User: The target is the RT0821/Lpp0805 family surface protein from Cupriavidus.

Target sequence: MTSRNLLTALALCATLSGVTTPVDAYFEHPLSGTVIGSMNKTEKDELLRAVNGVLDDGADRTAVPWSYPATGSRTEIKGKLTPIKSTTDQGQSCRQLNIRLQRAQKSGNWTGWFCKQSDGRWLSRKVPN

Starting nanobody, numbered sequentially along the chain: EVQLVESGGGLVQPGGSLRLSCAASGFTVSIYDMAWFRQAPGKEREGVSGISSFFGSTYYADSVKGRFTISSDNAKNTVYLQMNSLRPEDTAVYYCARADYPDPDGFFGSPFHYWGKGTLVTVSS

This is the structural model for those sequences.
């Protein structure tokens, strides 16, 4: 068994599993007119950092405010990140998270499940509940 | 612990005004969506007004638009409902409530899990 075959299999699995982080699952959608569609890489990276922090340490039903300041012609982004439920599914710690964003006249409100992997990363997936 | 204490209710003549207060403790009012609901005898509780101070948004039921104004004083951790041009149909117990996160059914469809005990408003001659 060659390492190329293992990397190919892992790359296919990683493509299916590795692209489902909160930012990747939602933020890969090329949406003009959405808050996410208006964000640059630095803004998205800061949001992802906040999301991971809340998934790691936030209490259920406690809203965590987040913002990214206005810079030059770019307007402020405001967000609230609220864990809703925590459960164990398929042996993984899973959390339901609400993400609410606003920038100028655009807003978004999303709720999804994220499950903690053995390496400590949070990936989005469906959880029966 | 989360507590909401309403005050400012009373008896008032039609066309009069009252200001309700909701003093909050155990959390920061400006972070959460706050609302006033009311319940008249024999009726279902209904949404009256709401405020999302963090996002700078306010909400009103059609029956109170132009007459009622919601506001917050974040330094006092208090939400207010200024009620003007009161009518007999405004008679109800008014409740302050906090939602933890939004629901897709619009503002008043959010899960309001924390409620005050209410303050009675009676509008009659």
């Amino acid at each position: 068994m060659t390492s190329r075959n293992l990397l190919t299999a892992l790359a296919l699995c990683a493509t299916l599993s590795g692209v489902t982080t909160p930012v990747d699952a939602y933020f890969e959608h090329p949406l003009s007119g959405t808050v996410i569609g208006s964000m640059n890489k630095t803004e998205k990276d800061e949001l992802l950092r906040a999301v991971n922090g809340v998934l790691d340490d936030g209490a259920d039903r406690t809203a965590v405010p987040w913002s990214y300041p206005a810079t030059g012609s770019r307007t402020e982004i405001k967000g609230k990140l609220t864990p809703i439920k925590s459960t164990t599914d398929q042996g993984q710690s899973c959390r339901q998270l609400n993400i609410r964003l606003q920038r100028a006249q655009k807003s978004g409100n999303w709720t999804g499940w994220f499950c903690k992997q053995s390496d400590g990363r949070w990936l989005s997936r469906k959880v029966p509940n | 612990e989360v507590q909401l204490v309403e005050s400012g209710g009373g008896l008032v003549q039609p066309g009069g005004s009252l200001r309700l207060s909701c003093a909050a403790s155990g959390f920061t009012v400006s972070i959460y969506d706050m609302a006033w609901f009311r319940q008249a005898p024999g009726k279902e509780r209904e949404g009256v007004s709401g405020i999302s101070s963090f996002f700078g948004s306010t909400y009103y039921a059609d029956s109170v638009k132009g007459r009622f104004t919601i506001s917050s004083d974040n330094a006092k951790n208090t939400v207010y409902l200024q009620m003007n041009s009161l009518r007999p149909e405004d008679t109800a117990v008014y409740y302050c409530a906090r939602a933890d996160y939004p629901d897709p059914d619009g503002f008043f469809g959010s899960p309001f899990h924390y409620w005050g005990k209410g303050t009675l408003v009676t509008v009659s001659s």

Advisor: All structures and effects on binding here are computed predictions, not measurements.

User: What happens in the first round, with the nanobody's Ser52 to Gln?

Advisor: It ranks about level with the starting design, which remains the reference. Ser52, in CDR2, only brushes the target's Arg100, and the longer Gln merely grazes Arg100 and Lys80. The binder's Pro102 gains a backbone hydrogen bond to the target's Asn109, with no evident benefit.

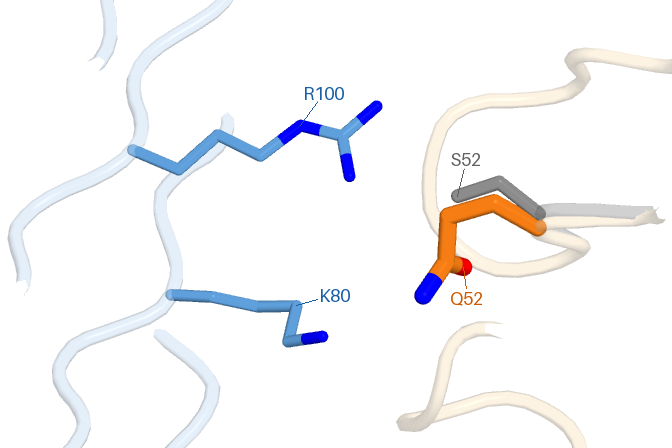
Ser52 to Gln near the target's Lys80 and Arg100, with the old side chain gray, the new one orange and target residues blue. Each close-up shows one of several predicted models, with close polar atoms joined by dashes; the text goes by what most predictions agree on, which may be fewer bonds.

User: And Ile31 to Asp, in CDR1?

Advisor: Predicted affinity is lower, so Ile stays. Either residue hydrogen-bonds through the backbone to the target's Lys80, but the binder's Asp33 loses its salt bridge to that lysine. A second negative charge nearby may disturb the existing pairing.

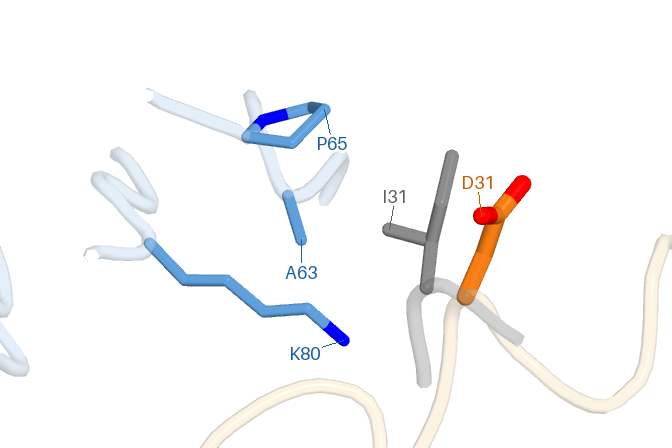
Ile31 to Asp, with the target's Ala63, Pro65 and Lys80.

User: What about Asp100 to Trp with Tyr114 to Gln, both in CDR3?

Advisor: The pair ranks far lower and is dropped. Asp100 forms a salt bridge with the target's Arg61, which Tyr114 touches only lightly. The variant has no reliable placement on the target. Trading the charge for a bulky ring is a plausible cause, but the mutations are not separated.

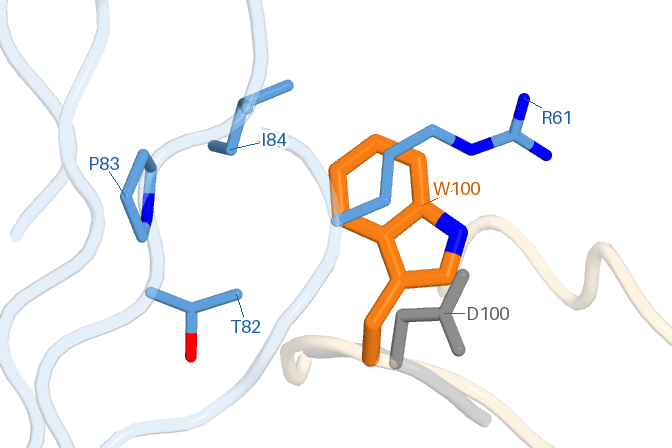
Asp100 to Trp, with the target's Arg61, Thr82, Pro83 and Ile84.

User: How does Tyr32 to Val fare?

Advisor: It ranks lower, and Tyr is kept. This CDR1 tyrosine rests against the target's Ala63 and hydrogen-bonds to its backbone. Val, short and without a hydroxyl, does neither and just skims Lys80. A new hydrogen bond from the binder's Tyr59 to the target's Arg100 apparently cannot compensate.

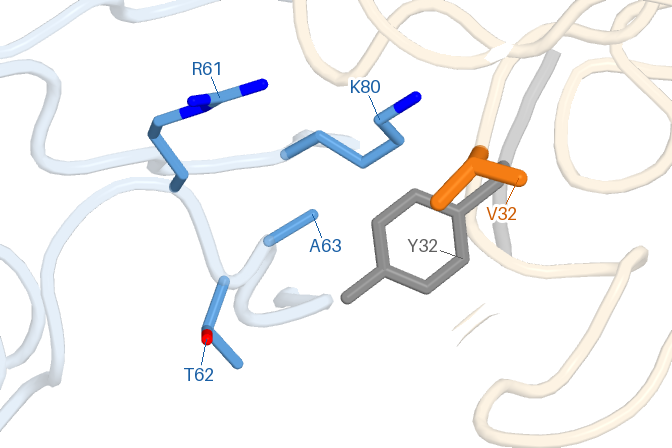
Tyr32 to Val, with the target's Arg61, Thr62, Ala63 and Lys80.

User: Back at position 31, what does Ile31 to Phe do?

Advisor: Predicted affinity is far lower, so the reference stands. The Ile31 backbone bond to the target's Lys80 has no counterpart to inspect, because the variant cannot be placed with confidence. With Asp also ranking lower, I infer that this spot suits a nonpolar side chain smaller than a ring.

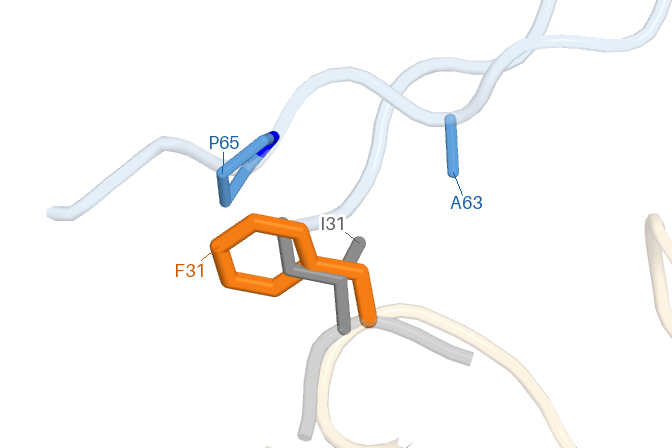
Ile31 to Phe beside the target's Ala63 and Pro65.

User: Next is Tyr101 to Met, in CDR3.

Advisor: The ranking is essentially unchanged, and Met is not adopted. Tyr101 lies against the target's Ile84 and Asn98. Met keeps those contacts and reaches Thr111, while the binder's Phe55 loses touch with the target's Gly79. A flexible hydrophobic chain seems able to replace the ring in this setting.

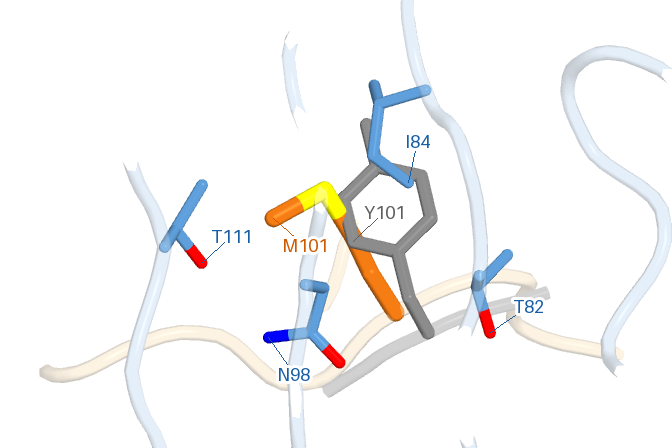
Tyr101 to Met, with the target's Thr82, Ile84, Asn98 and Thr111.

User: Suppose Ser52 to Gln is combined with Asp100 to Tyr?

Advisor: That ranks lower and is set aside. Gln52 again only grazes the target's Arg100, and the Pro102 backbone bond to the target's Asn109 reappears. Tyr100 leans on the target's Arg61 but cannot form Asp's salt bridge, and the binder's His113 stops packing against that arginine. Since Gln52 alone is neutral, the loss probably comes from position 100.

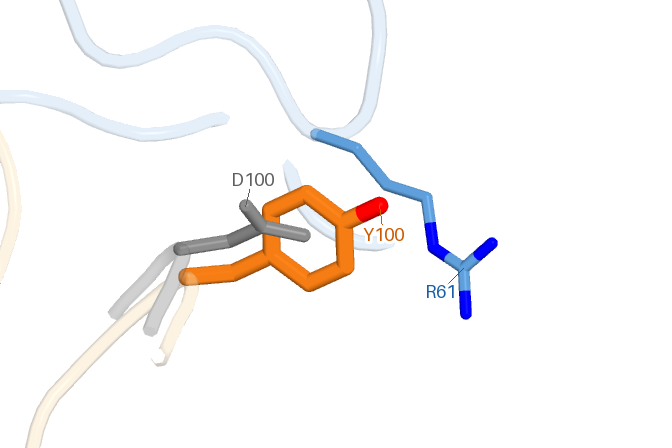
Asp100 to Tyr beside the target's Arg61.

User: What comes of Asp103 to Ser?

Advisor: This ranks higher and becomes the reference. Neither side chain at this CDR3 position makes a lasting contact with the target, so direct contacts do not explain the gain. Removing the charge might help the loop settle: its Tyr101 now also reaches the target's Thr82.

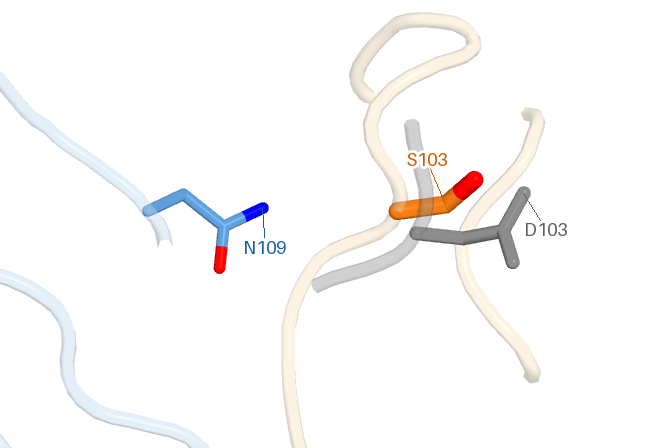
Asp103 to Ser, with the target's Asn109.

User: With Ser103 in place, what about Tyr101 to Phe?

Advisor: Predicted affinity is much lower, and Tyr stays. The nanobody shifts on the target, and Phe101 leaves the patch of Thr82, Ile84 and Asn98 for a faint contact with Ser124. Only a hydroxyl is removed, yet Met lacks one too and is tolerated in the starting design, so the cause is unclear.

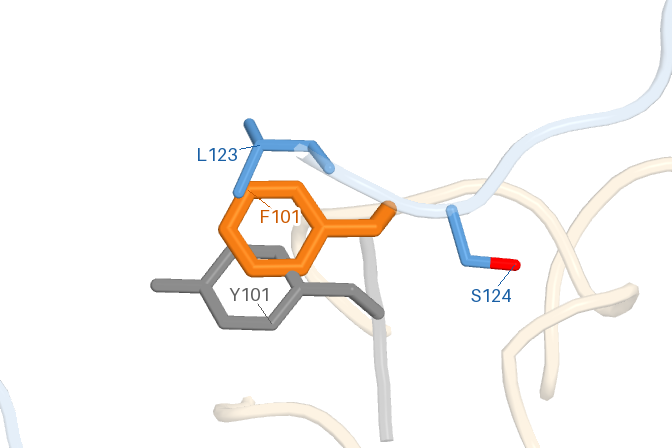
Tyr101 to Phe near the target's Leu123 and Ser124, with the old binder laid onto the new pose.

User: And Asp100 to Ser together with Tyr101 to Met?

Advisor: The variant ranks far below the reference and is discarded. No dependable complex emerges. Ser cannot reproduce the salt bridge to the target's Arg61, and Met replaces the ring covering Thr82, Ile84 and Asn98. The lost charge fits the other results at position 100, though either mutation could contribute.

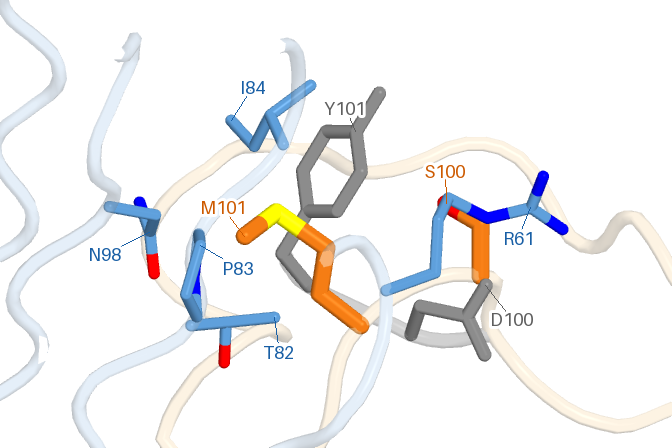
Asp100 to Ser and Tyr101 to Met, laid onto the earlier design's pose, with the target's Arg61, Thr82, Pro83, Ile84 and Asn98.

User: What if Tyr101 to Met comes with Ser52 to Ala?

Advisor: Predicted affinity is again far lower, and neither is kept. The binding arrangement is too uncertain to read. Ser52 has only a slight contact with the target's Arg100 to lose, so the old contacts explain little. Ala52 may be harmful, or Met101 may be less acceptable alongside Ser103.

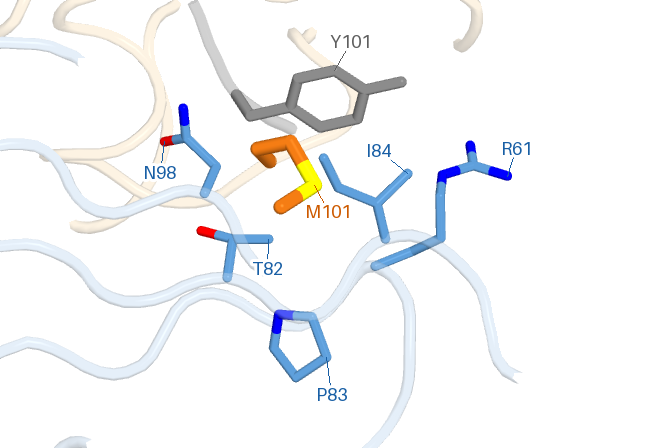
Tyr101 to Met, laid onto the earlier design's pose, with the target's Arg61, Thr82, Pro83, Ile84 and Asn98.

User: How about Tyr101 to Phe plus Pro102 to Val?

Advisor: They rank about the same as the reference, which is retained. This time Phe101 stays on the target's Thr82, Ile84 and Asn98. Val102 keeps Pro's contact with the target's Arg100, gives up Asn98 and makes a backbone hydrogen bond to Asn109, which the binder's Pro104 now also touches. Val thus appears to offset the cost of Phe alone, perhaps by freeing the backbone from proline's ring.

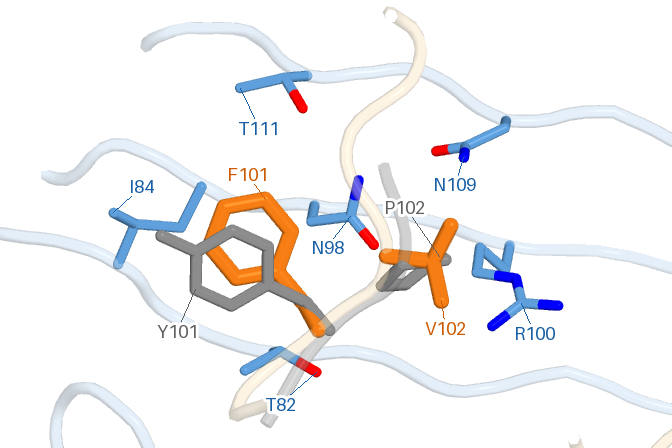
Tyr101 to Phe and Pro102 to Val, with the target's Thr82, Ile84, Asn98, Arg100, Asn109 and Thr111.

User: What does Phe55 to Ile do in CDR2?

Advisor: It ranks much lower, so Phe remains. The ring spreads across the target's Lys78, Gly79, Lys80, Arg100 and Gln102, whereas Ile just brushes the last two. The nanobody shifts, and its Asp33, Phe54 and Pro102 lose contacts with the target's Lys80, Pro65 and Asn98, respectively. A flat ring probably fits over the glycine, between long side chains, in a way branched Ile cannot.

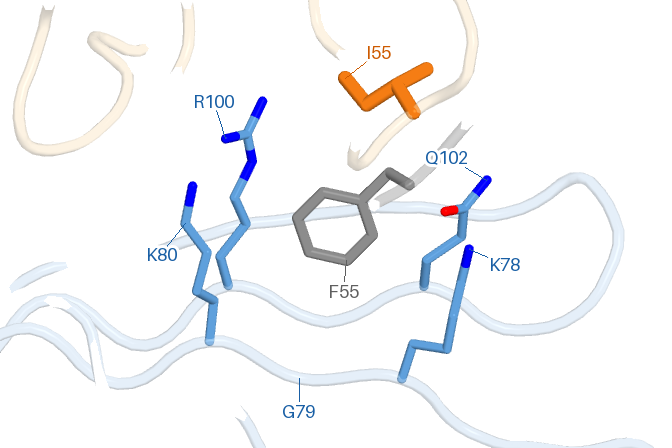
Phe55 to Ile, with the target's Lys78, Gly79, Lys80, Arg100 and Gln102.

User: Now Pro102 to Val with His113 to Asp?

Advisor: Predicted affinity is higher, making this the new reference. In CDR3, Asp113 replaces histidine's hydrogen bond and packing against the target's Arg61 with a salt bridge. Val102 again bonds through the backbone to the target's Asn109. The binder's Pro104 settles against Asn109 and Trp110, and Tyr59 hydrogen-bonds to the target's Arg100, although Phe54 loses contact with Lys80. Charge pairing and a better-seated loop could both help, and neither mutation is tested alone.

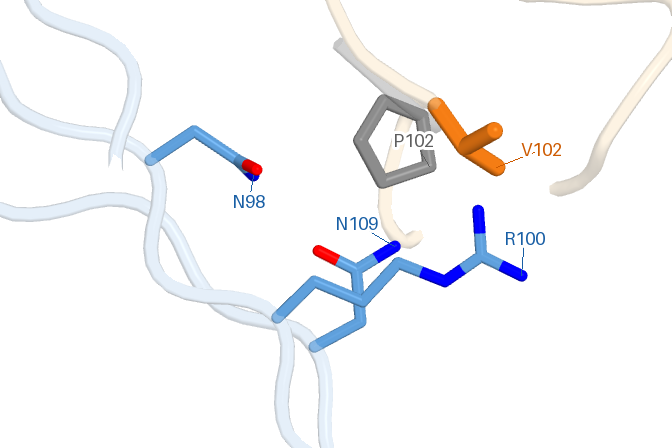
Pro102 to Val, with the target's Asn98, Arg100 and Asn109.

User: From there, what about Ser103 to Tyr and Asp113 to Thr?

Advisor: The combination ranks lower and is not carried forward. Tyr103, like Ser, scarcely meets the target's Asn109. Thr113 touches and hydrogen-bonds to the target's Arg61, but the salt bridge is gone. The binder's Tyr101 and Pro104 also lose the target's Thr82 and Trp110, respectively. Either the missing charge or extra bulk in the loop could be responsible.

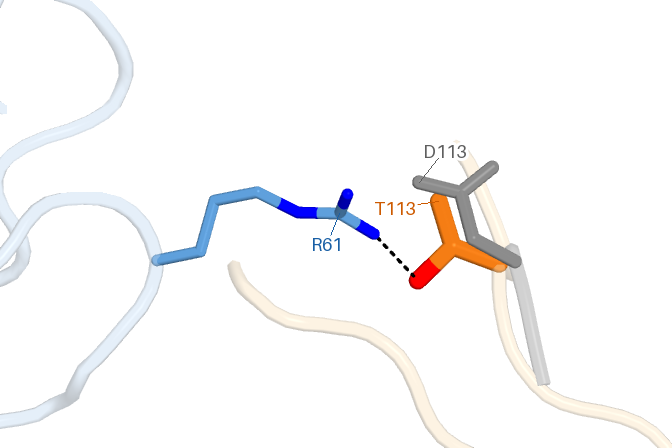
Asp113 to Thr beside the target's Arg61.

User: And Gly56 to Ser with Ala99 to Ser?

Advisor: This pair ranks higher and takes over as the reference. Neither position 56 in CDR2 nor 99 in CDR3 contacts the target steadily, before or after. The serines may support the neighboring Phe55 and Asp100 by shaping their loops, but that is conjecture, and their contributions cannot be separated.

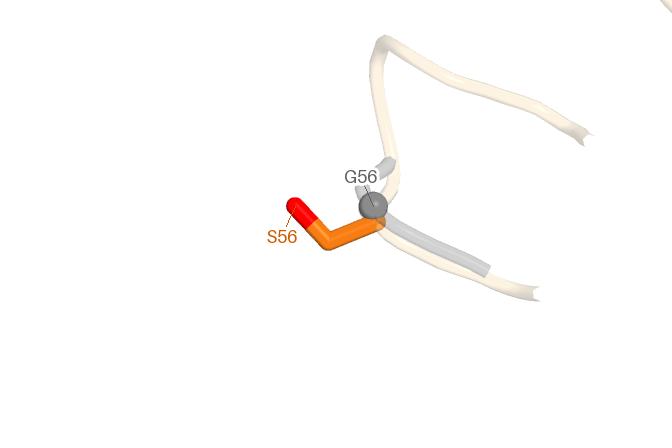
Gly56 to Ser, with no target residue close enough to be drawn.

User: What happens with Phe55 to Leu and Ser103 to Asp?

Advisor: Predicted affinity is far lower, and the reference holds. The variant finds no convincing position on the target. Leu removes the ring lying across the target's Lys78, Gly79, Lys80, Arg100 and Gln102, while Asp103 reverses an earlier gain near Asn109. Given the result with Ile55, both mutations plausibly hurt.

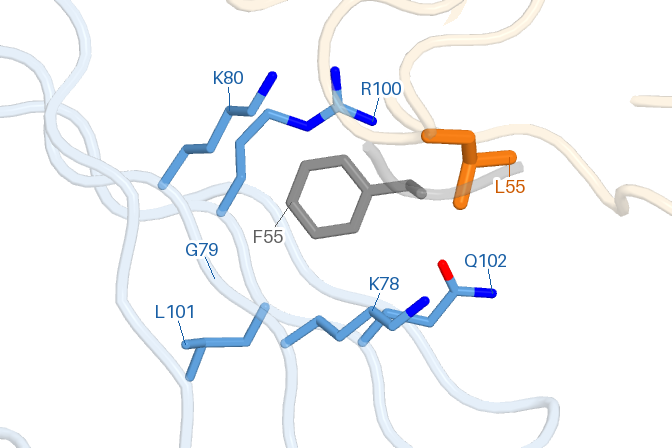
Phe55 to Leu, with the target's Lys78, Gly79, Lys80, Arg100, Leu101 and Gln102.

User: Which design is best overall, and what does this target want?

Advisor: The best carries Gly56 to Ser, Ala99 to Ser, Pro102 to Val, Asp103 to Ser and His113 to Asp. It ranks far higher than the start, and its predicted interface is confident.

Final sequence: EVQLVESGGGLVQPGGSLRLSCAASGFTVSIYDMAWFRQAPGKEREGVSGISSFFSSTYYADSVKGRFTISSDNAKNTVYLQMNSLRPEDTAVYYCARSDYVSPDGFFGSPFDYWGKGTLVTVSS

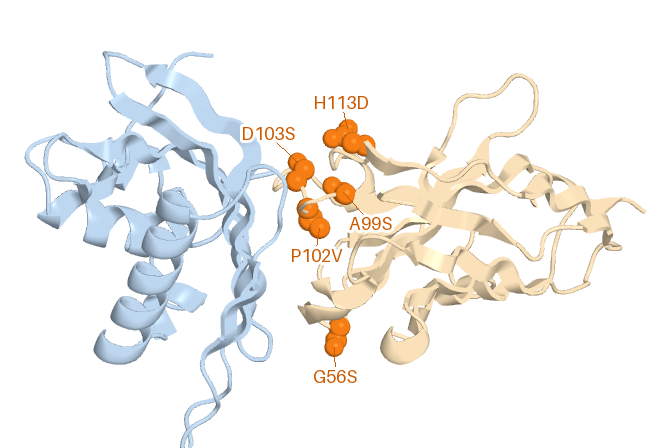
The whole final complex, with the target pale blue, the binder pale orange and side chains that differ from the start as orange spheres.

The predictions favor acidic residues placed against the target's positive charges: the binder's Asp33 pairs with Lys80 and Arg100, while Asp100 and Asp113 pair with Arg61. The binder's Ser52 and Tyr59 add hydrogen bonds to the target's Arg100.

They also favor aromatic coverage, with Phe55 over the target's Gly79 and its neighbors, Phe54 against Pro65 and Lys78, Tyr32 at Ala63, and Tyr101 on Thr82, Ile84 and Asn98. The binder's Ile31 supplies a moderately sized nonpolar contact with Ala63 and Pro65. In CDR3, Val102 and Pro104 meet the target around Asn109, with small, neutral Ser preferred between them.

The predictions argue against an aliphatic residue at binder position 55, Asp or Phe at 31, shortening Tyr32, removing the charge at 100, and restoring Asp103. Replacements for Tyr101 are tolerated only in some sequence contexts, so they need judging together with the rest of the loop.